Student: The target is a bacterial HEPN domain-containing protein. Where does our nanobody sit on it?

Tutor: On a mostly helical surface formed by the two ends of its chain. Every structure and binding outcome we discuss is computed, not measured.

Student: The target sequence is: MMPHEEWLIKAEHDLQAAVMLKSNSNLLDTSVYHTQQCAEKALKAFLVYHKREIEKTHHLKPLLDACSAIDHEFFILKKDVIFLSPFAAEFRYPGECLIPDESDVMSAITSAEKILYFIKRKFL

The starting nanobody is: QVQLQESGGGLVQAGGSLRLSCAASGHSIRFFHVGWFRQAPGKEREFVGAITSIGGSTSYADSVKDRFTISRDNAKNTVYLEMNNLKPEDTAVYYCAANLRVLVDMRRPSPDAYWGQGTQVTVSS

Here is the predicted structure of the unmutated complex.
């Protein structure tokens, strides 16, 4: 199995986890974390496919910039990446936790799925 | 592009079994949710069952539950429909459909799906 396929499968797992977790009001913060992870892994899959070095980062913007340097169409994902960026693991620090509502979770899932679908199409 | 080809259809006696194959070419089927649909003469295309790309979770129409099994073999780039205890009402052209979208209603034909050309299954009394 090709390396970019491994990253895409992991991204799909994160999206499914987000969908499953949204049904439990106590786990909404965990749900949106997985939406950010889906986006991160999908962007990394594209970079791996194009044989680029992947920095150890949870920041979506540098990943999107690297993808955009290869394929300018990635510009269309800018708003989704900005929206998902705060859901990375760093807001899990004590005293910095933001609790999303159901509307935030649904929007995050929509944005993550858009990013994943966009990137999967690049491999057709 | 991904291209799908169904095979394994034919004539079978009621109570018999068939295995249909949905072979993909052009791209890995691993990224796709794959659904099986069927269309009997004079009827609308109906959902039979589906398997997800992730974990390979399956779902089935009530009319075929416990008789049909969907599996995938990513190494052979193929999805299977095992049909057991076949009935005359299972007679139809069977289609596989592959969809990249994770958040779709798998029970309905999708305009974004890639479709095979179909294989005829005929179940005689």
């Amino acid at each position: 199995m090709m390396p970019h396929e491994e990253w895409l499968i992991k991204a799909e797992h994160d999206l499914q986890a987000a969908v499953m977790l949204k049904s439990n009001s106590n786990l909404l913060d965990t749900s949106v974390y997985h939406t950010q992870q889906c986006a991160e892994k999908a962007l990394k899959a594209f970079l791996v496919y194009h044989k680029r070095e992947i920095e150890k980062t949870h920041h979506l913007k540098p990943l999107l910039d690297a993808c955009s340097a290869i394929d300018h169409e990635f510009f269309i994902l800018k708003k989704d990446v900005i929206f998902l960026s705060p859901f990375a693991a760093e807001f899990r620090y004590p005293g910095e936790c933001l609790i999303p509502d159901e509307s935030d979770v649904m929007s995050a899932i929509t944005s993550a799925e858009k990013i994943l679908y966009f990137i999967k199409r690049k491999f057709l | 592009q991904v291209q799908l080809q169904e095979s394994g259809g034919g004539l079978v006696q009621a109570g018999g079994s068939l295995r249909l194959s949905c072979a993909a070419s052009g791209h890995s089927i691993r990224f796709f949710h794959v659904g099986w649909f069927r269309q009997a003469p004079g009827k609308e295309r109906e959902f039979v069952g589906a398997i997800t790309s992730i974990g390979g979770s399956t779902s089935y129409a009530d009319s075929v539950k416990d008789r049909f099994t969907i599996s995938r073999d990513n190494a052979k780039n193929t999805v299977y429909l095992e049909m057991n205890n076949l009935k005359p009402e299972d007679t139809a052209v069977y289609y596989c459909a592959a969809n990249l979208r994770v958040l779709v209603d798998m029970r309905r034909p999708s305009p974004d799906a890639y479709w095979g050309q179909g294989t005829q299954v005929t179940v005689s009394s």

Numbering runs sequentially along each chain, and each trial modifies the template, the best design so far. The first changes histidine 27 to phenylalanine and serine 28 to lysine in CDR1, and leucine 100 to valine in CDR3. Is predicted binding preserved?

Tutor: His27 hydrogen-bonds to target Phe123's backbone, Ser28 grazes target Glu5, and Leu100 lies against target Tyr117, Lys120, Arg121 and Leu124. Predicted binding is reduced, with no reliable pose. Shorter valine may underfill that patch.

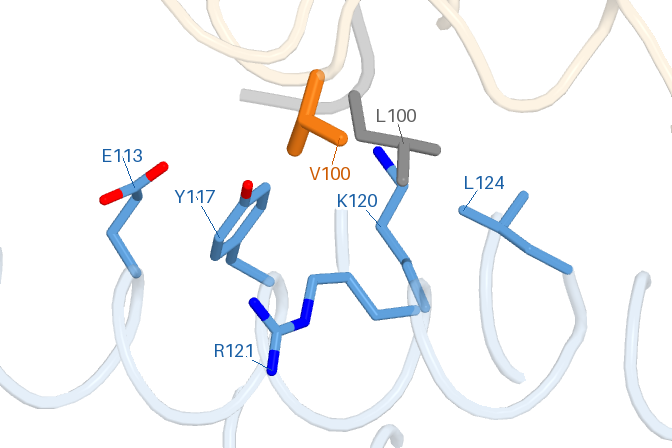
Leucine 100 to valine, overlaid on the earlier pose near target Tyr117 and Lys120, with the old side chain gray, the new orange and target residues blue. The close-ups each come from a single predicted structure, whose polar contacts are dashed; the text follows the consensus of the predictions, so the two can differ.

Student: Does leucine 103 to tyrosine, in CDR3, enhance predicted binding?

Tutor: Leu103 rests on target Glu113. The substitution reduces predicted binding and leaves the pose uncertain. The ring may be too bulky here.

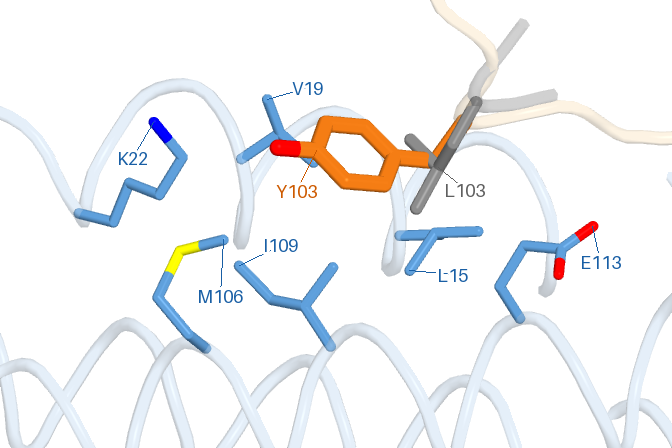
Leucine 103 to tyrosine near target Ile109 and Glu113.

Student: What's the outcome of isoleucine 54 to serine in CDR2, with arginine 101 to tryptophan and valine 102 to phenylalanine in CDR3?

Tutor: Ile54 touches target Glu12 and His13, Arg101 target Tyr117, and Val102 target Leu15. The prediction is a reduction, without a dependable pose. Two added rings could crowd CDR3.

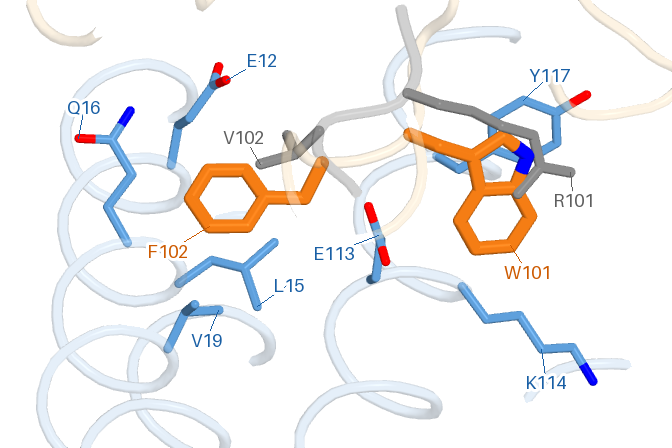
Arginine 101 to tryptophan and valine 102 to phenylalanine near target Leu15 and Tyr117.

Student: Is predicted binding diminished by phenylalanine 31 to tryptophan, leucine 100 to phenylalanine and valine 102 to lysine?

Tutor: Phe31, in CDR1, covers target Glu5 and Leu8, while Leu100 and Val102 hold the contacts described. Yes, the prediction is diminished, with no trustworthy placement. All three side chains grow, perhaps beyond the available room.

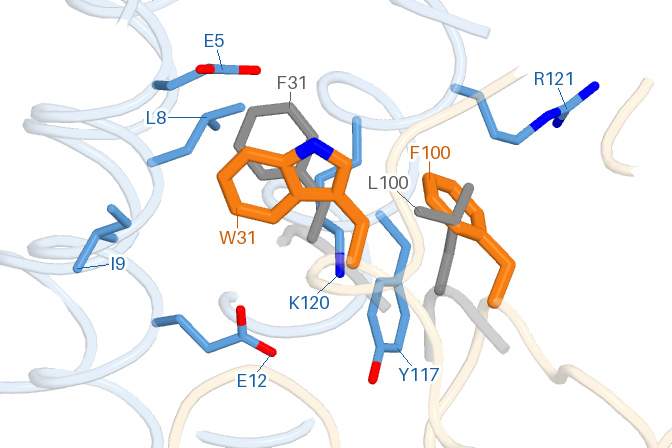
Phenylalanine 31 to tryptophan and leucine 100 to phenylalanine near target Leu8 and Tyr117.

Student: Is binding preserved with arginine 30 to serine and phenylalanine 32 to leucine, in CDR1?

Tutor: Arg30 meets target Met1, and Phe32 target Leu124. No, predicted binding is reduced and the pose unresolved. The smaller side chains may lose packing against the target's termini.

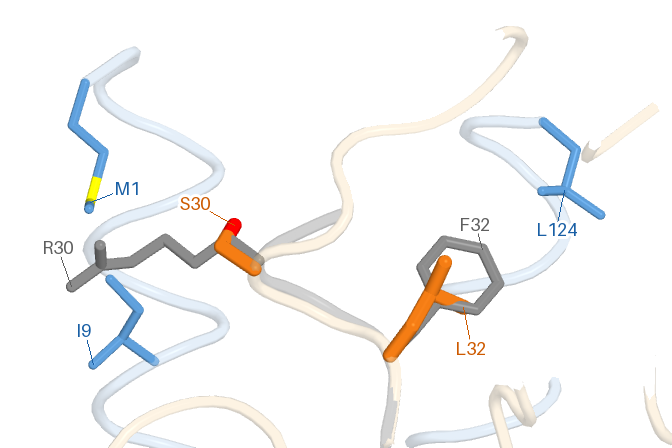
Arginine 30 to serine and phenylalanine 32 to leucine near target Met1 and Leu124.

Student: Do threonine 52 to serine, valine 102 to alanine and arginine 108 to lysine enhance binding?

Tutor: Only Val102 has steady contacts, touching target Leu15 and bonding through its backbone to target Glu113. Yes, they enhance predicted binding, and this becomes the template. Ala102 now touches target Glu12. A smaller residue may let CDR3 settle, though the other substitutions could contribute.

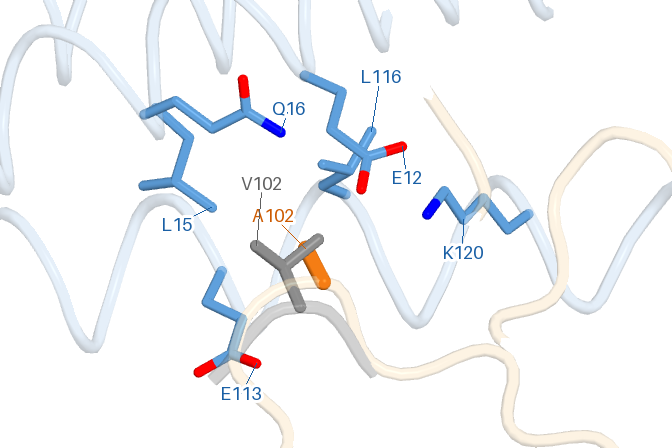
Valine 102 to alanine near target Glu12, Leu15 and Glu113.

Student: What's the outcome of histidine 27 to tyrosine with leucine 100 to methionine?

Tutor: His27 bonds to the backbones of target Phe123 and Leu124, and Leu100 occupies its patch around target Tyr117. A predicted improvement, so both are kept. Tyr27 bonds to target Lys120's backbone and packs against Phe123 and Leu124. Met100 keeps leucine's contacts, while binder Phe32 leaves target Leu124. Tyrosine's longer reach may help, but it isn't tested alone.

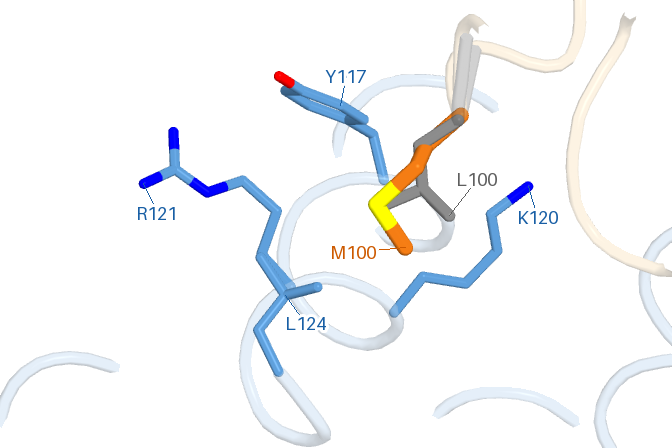
Leucine 100 to methionine among target Tyr117, Lys120, Arg121 and Leu124.

Student: Is predicted binding diminished by serine 53 to leucine, in CDR2?

Tutor: Ser53 hydrogen-bonds to target Glu12. No, predicted binding is greatly enhanced, giving a new template. Leu53 leans on that glutamate instead. Binder Ser28 gains a hydrogen bond to target Glu5 and binder Ile54 reaches target Ile9, while CDR3 loses contacts with target Glu113 and Leu15. The benefit may come from this wider repositioning.

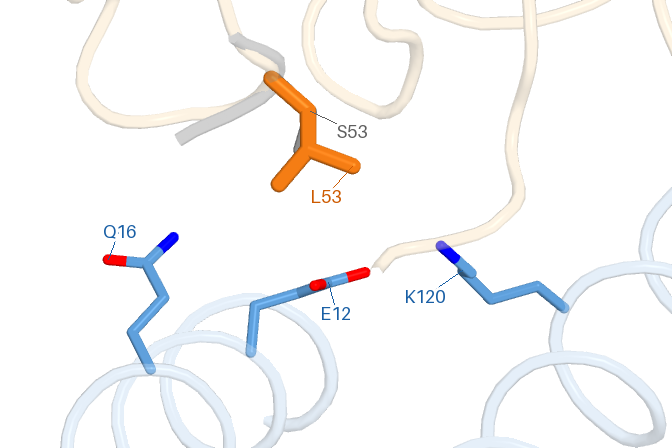
Serine 53 to leucine near target Glu12 and Gln16.

Student: Is binding preserved with histidine 33 to serine, leucine 53 to serine and methionine 100 to leucine?

Tutor: His33, in CDR1, has no steady contact, Leu53 touches target Glu12, and Met100 target Tyr117, Lys120 and Arg121. Predicted binding is preserved and improved, and all three enter the template. Leu100 also reaches target Leu124, while Ser53 only brushes Glu12 and Lys120 and Ser33 makes no steady contact. Binder Arg30 gains target Ile9 and Ile54 gains target Leu15, though Arg101 loses a salt bridge to target Glu113. Leucine 53 is dispensable in this combination, and the contacts don't clearly explain why.

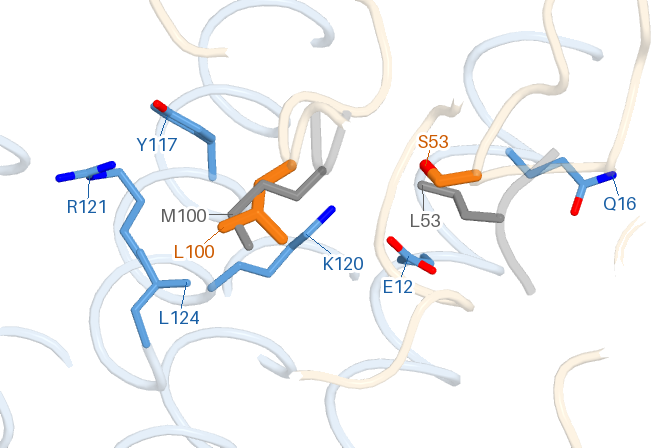
Methionine 100 to leucine and leucine 53 to serine near target Leu124 and Glu12.

Student: Do isoleucine 54 to serine, arginine 101 to aspartate and aspartate 112 to serine enhance binding?

Tutor: Ile54 spans target Glu12, Leu15 and Gln16. Arg101 rests on target Tyr117, which CDR3's Asp112 skims. No, they sharply reduce predicted binding, and no convincing pose emerges. Serine offers less nonpolar surface, and Asp101 may repel target Glu113.

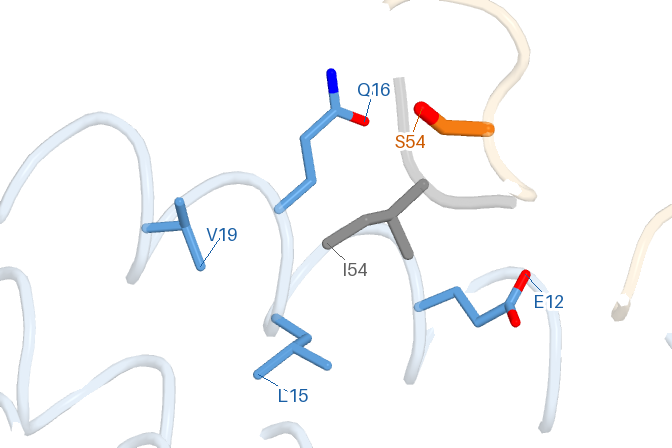
Isoleucine 54 to serine, overlaid on the earlier pose near target Glu12, Leu15 and Gln16.

Student: What's the outcome of arginine 30 to glycine, isoleucine 54 to proline and leucine 103 to threonine?

Tutor: They touch target Ile9, the Glu12 patch and Glu113, respectively. A large predicted reduction, with the placement uncertain. Each probably sacrifices packing, and proline may distort CDR2.

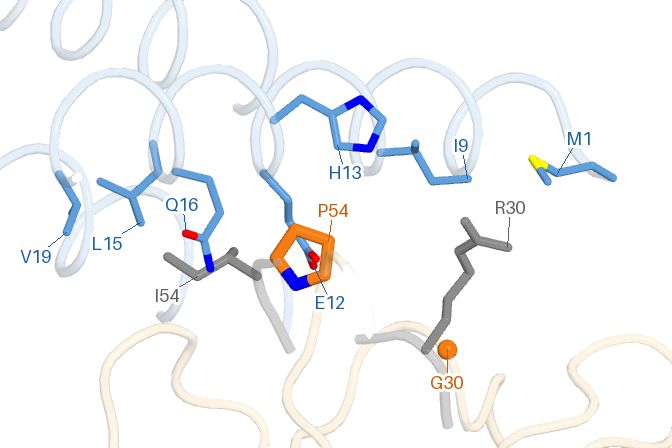
Isoleucine 54 to proline and arginine 30 to glycine near target Ile9, Glu12 and Leu15.

Student: Is predicted binding diminished by serine 53 to glycine with tyrosine 114 to tryptophan?

Tutor: Ser53 lightly touches target Glu12 and Lys120, and Tyr114, ending CDR3, grazes target Leu124. Yes, the prediction is diminished. Trp114 packs against Leu124, but Gly53 has no steady contact and may loosen CDR2.

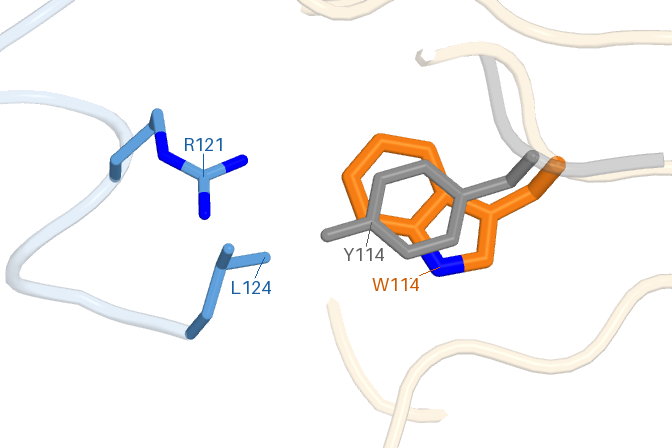
Tyrosine 114 to tryptophan near target Arg121 and Leu124.

Student: Is binding preserved with phenylalanine 31 to isoleucine alone?

Tutor: Phe31 now covers target Glu5, Leu8, Ile9 and Glu12, and its backbone bonds to target Lys120. No, predicted binding is greatly reduced, with no reliable pose. Isoleucine is also hydrophobic, so the ring's shape probably matters.

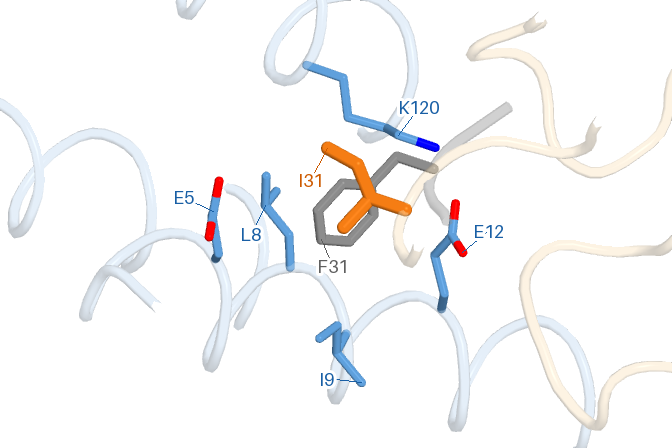
Phenylalanine 31 to isoleucine among target Glu5, Leu8, Ile9 and Glu12.

Student: Do phenylalanine 31 to asparagine, isoleucine 54 to proline and tyrosine 114 to asparagine enhance binding?

Tutor: Phe31 and Ile54 both lie on the helix carrying target Glu12, and Tyr114 brushes target Leu124. No, they reduce predicted binding severely, leaving the pose unsettled. Two broad nonpolar contacts are probably lost together.

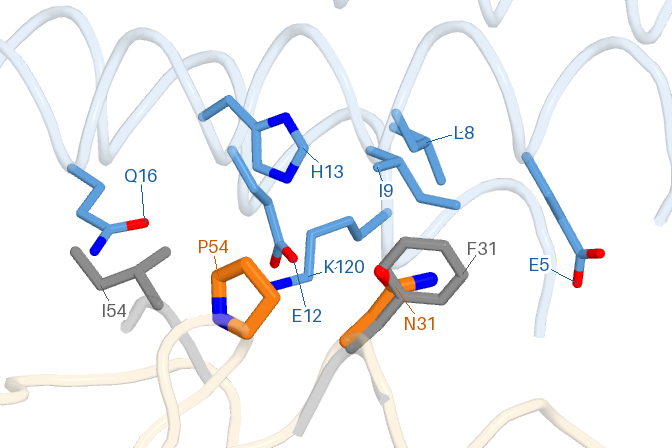
Phenylalanine 31 to asparagine and isoleucine 54 to proline near target Leu8 and Glu12.

Student: What's the outcome of tyrosine 27 to histidine, serine 33 to asparagine and alanine 102 to valine?

Tutor: Tyr27 engages target Lys120, Phe123 and Leu124, Ser33 has no steady partner, and Ala102's backbone bonds to target Glu113. A large predicted reduction. His27 bonds to target Phe123's backbone but packs only against Leu124, and Asn33 remains without contact. Val102 touches target Glu12 and Leu15, possibly displacing binder Ile54, which loses Leu15.

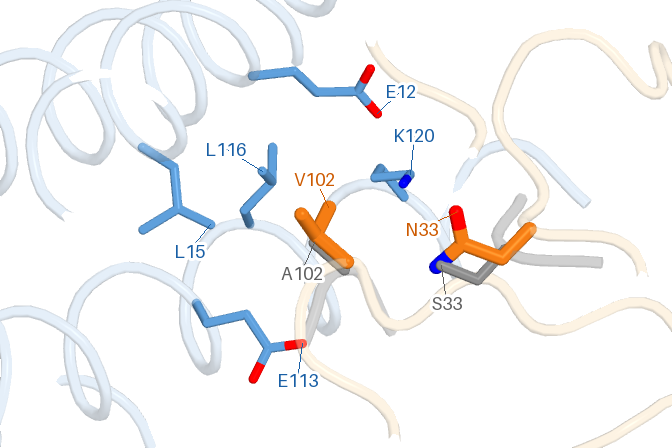
Alanine 102 to valine and serine 33 to asparagine near target Glu12, Leu15 and Glu113.

Student: Is predicted binding diminished by arginine 30 to leucine with alanine 102 to valine?

Tutor: Arg30 touches target Ile9, and Ala102 bonds to target Glu113. Yes, the prediction is diminished. Leu30 keeps its contact. Val102 again takes target Glu12 and Leu15, while binder Ile54 shifts from target Leu15 and Gln16 toward Ile9. This suggests the two compete for space.

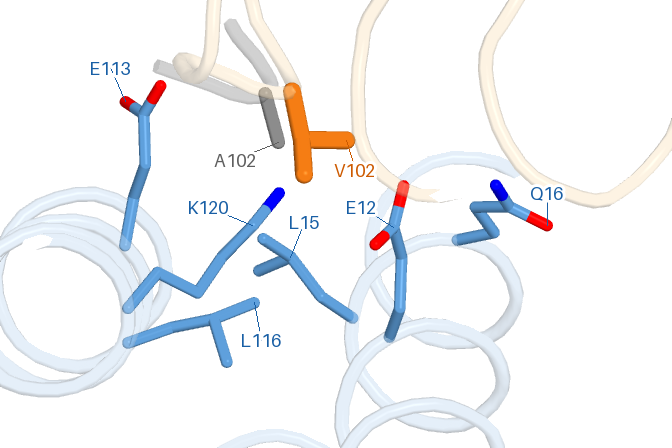
Alanine 102 to valine near target Glu12, Leu15 and Gln16.

Student: Is binding preserved with phenylalanine 31 to histidine, serine 53 to arginine and aspartate 112 to arginine?

Tutor: Phe31 covers the target Leu8 patch, Ser53 skims target Glu12 and Lys120, and Asp112 target Tyr117. No, predicted binding falls steeply, without a dependable pose. Histidine is smaller and more polar than phenylalanine, and Arg53 may repel target Lys120.

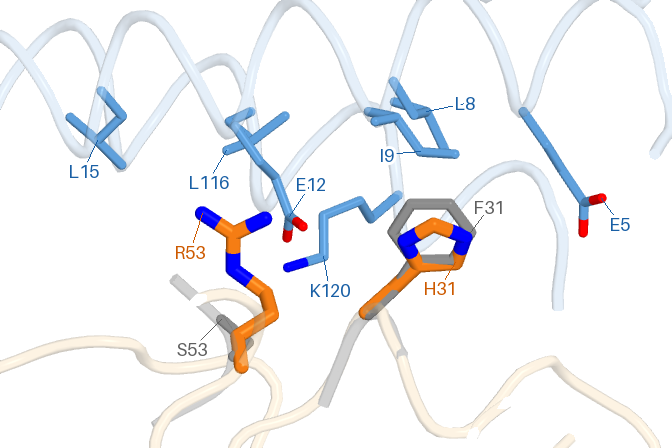
Phenylalanine 31 to histidine and serine 53 to arginine, overlaid on the earlier pose near target Leu8, Glu12 and Lys120.

Student: Which design is best overall?

Tutor: The ninth trial's, with a confidently modelled interface and far better predicted binding than the start. It carries Tyr27, Ser33, Ser52, Ala102 and Lys108 as its differences: QVQLQESGGGLVQAGGSLRLSCAASGYSIRFFSVGWFRQAPGKEREFVGAISSIGGSTSYADSVKDRFTISRDNAKNTVYLEMNNLKPEDTAVYYCAANLRALVDMRKPSPDAYWGQGTQVTVSS

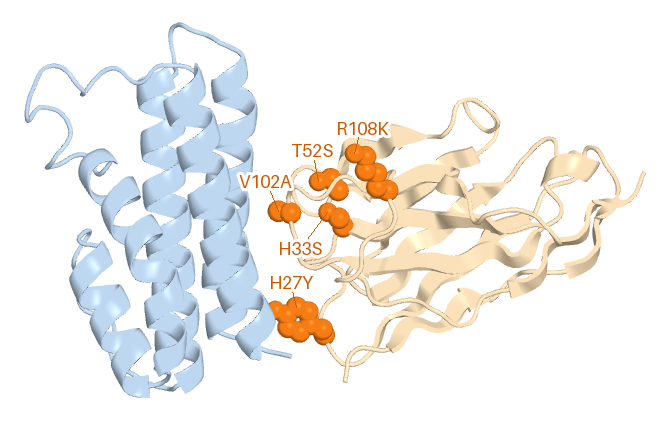
The final complex, target pale blue and binder pale orange, with side chains that differ from the start as orange spheres.

Student: What does this target want from a binder?

Tutor: The predictions favor nonpolar packing along its helices, supported by backbone hydrogen bonds. Binder Phe31 supplies a flat ring over target Leu8 and Ile9, and Ile54 a branched chain over target Leu15. Leucine or methionine at 100 fills the patch around target Tyr117 and Lys120, while Tyr27 reaches target Phe123 and Leu124. Arg30 rests on target Ile9, Arg101 on target Tyr117, and Leu103 on target Glu113, where a small Ala102 bonds through its backbone.

The predictions most directly disfavor isoleucine at binder position 31 and tyrosine at 103. Less certainly, because these come in combinations, they argue against other replacements of Phe31, serine or proline at 54, an acid at 101, and anything larger than alanine at 102.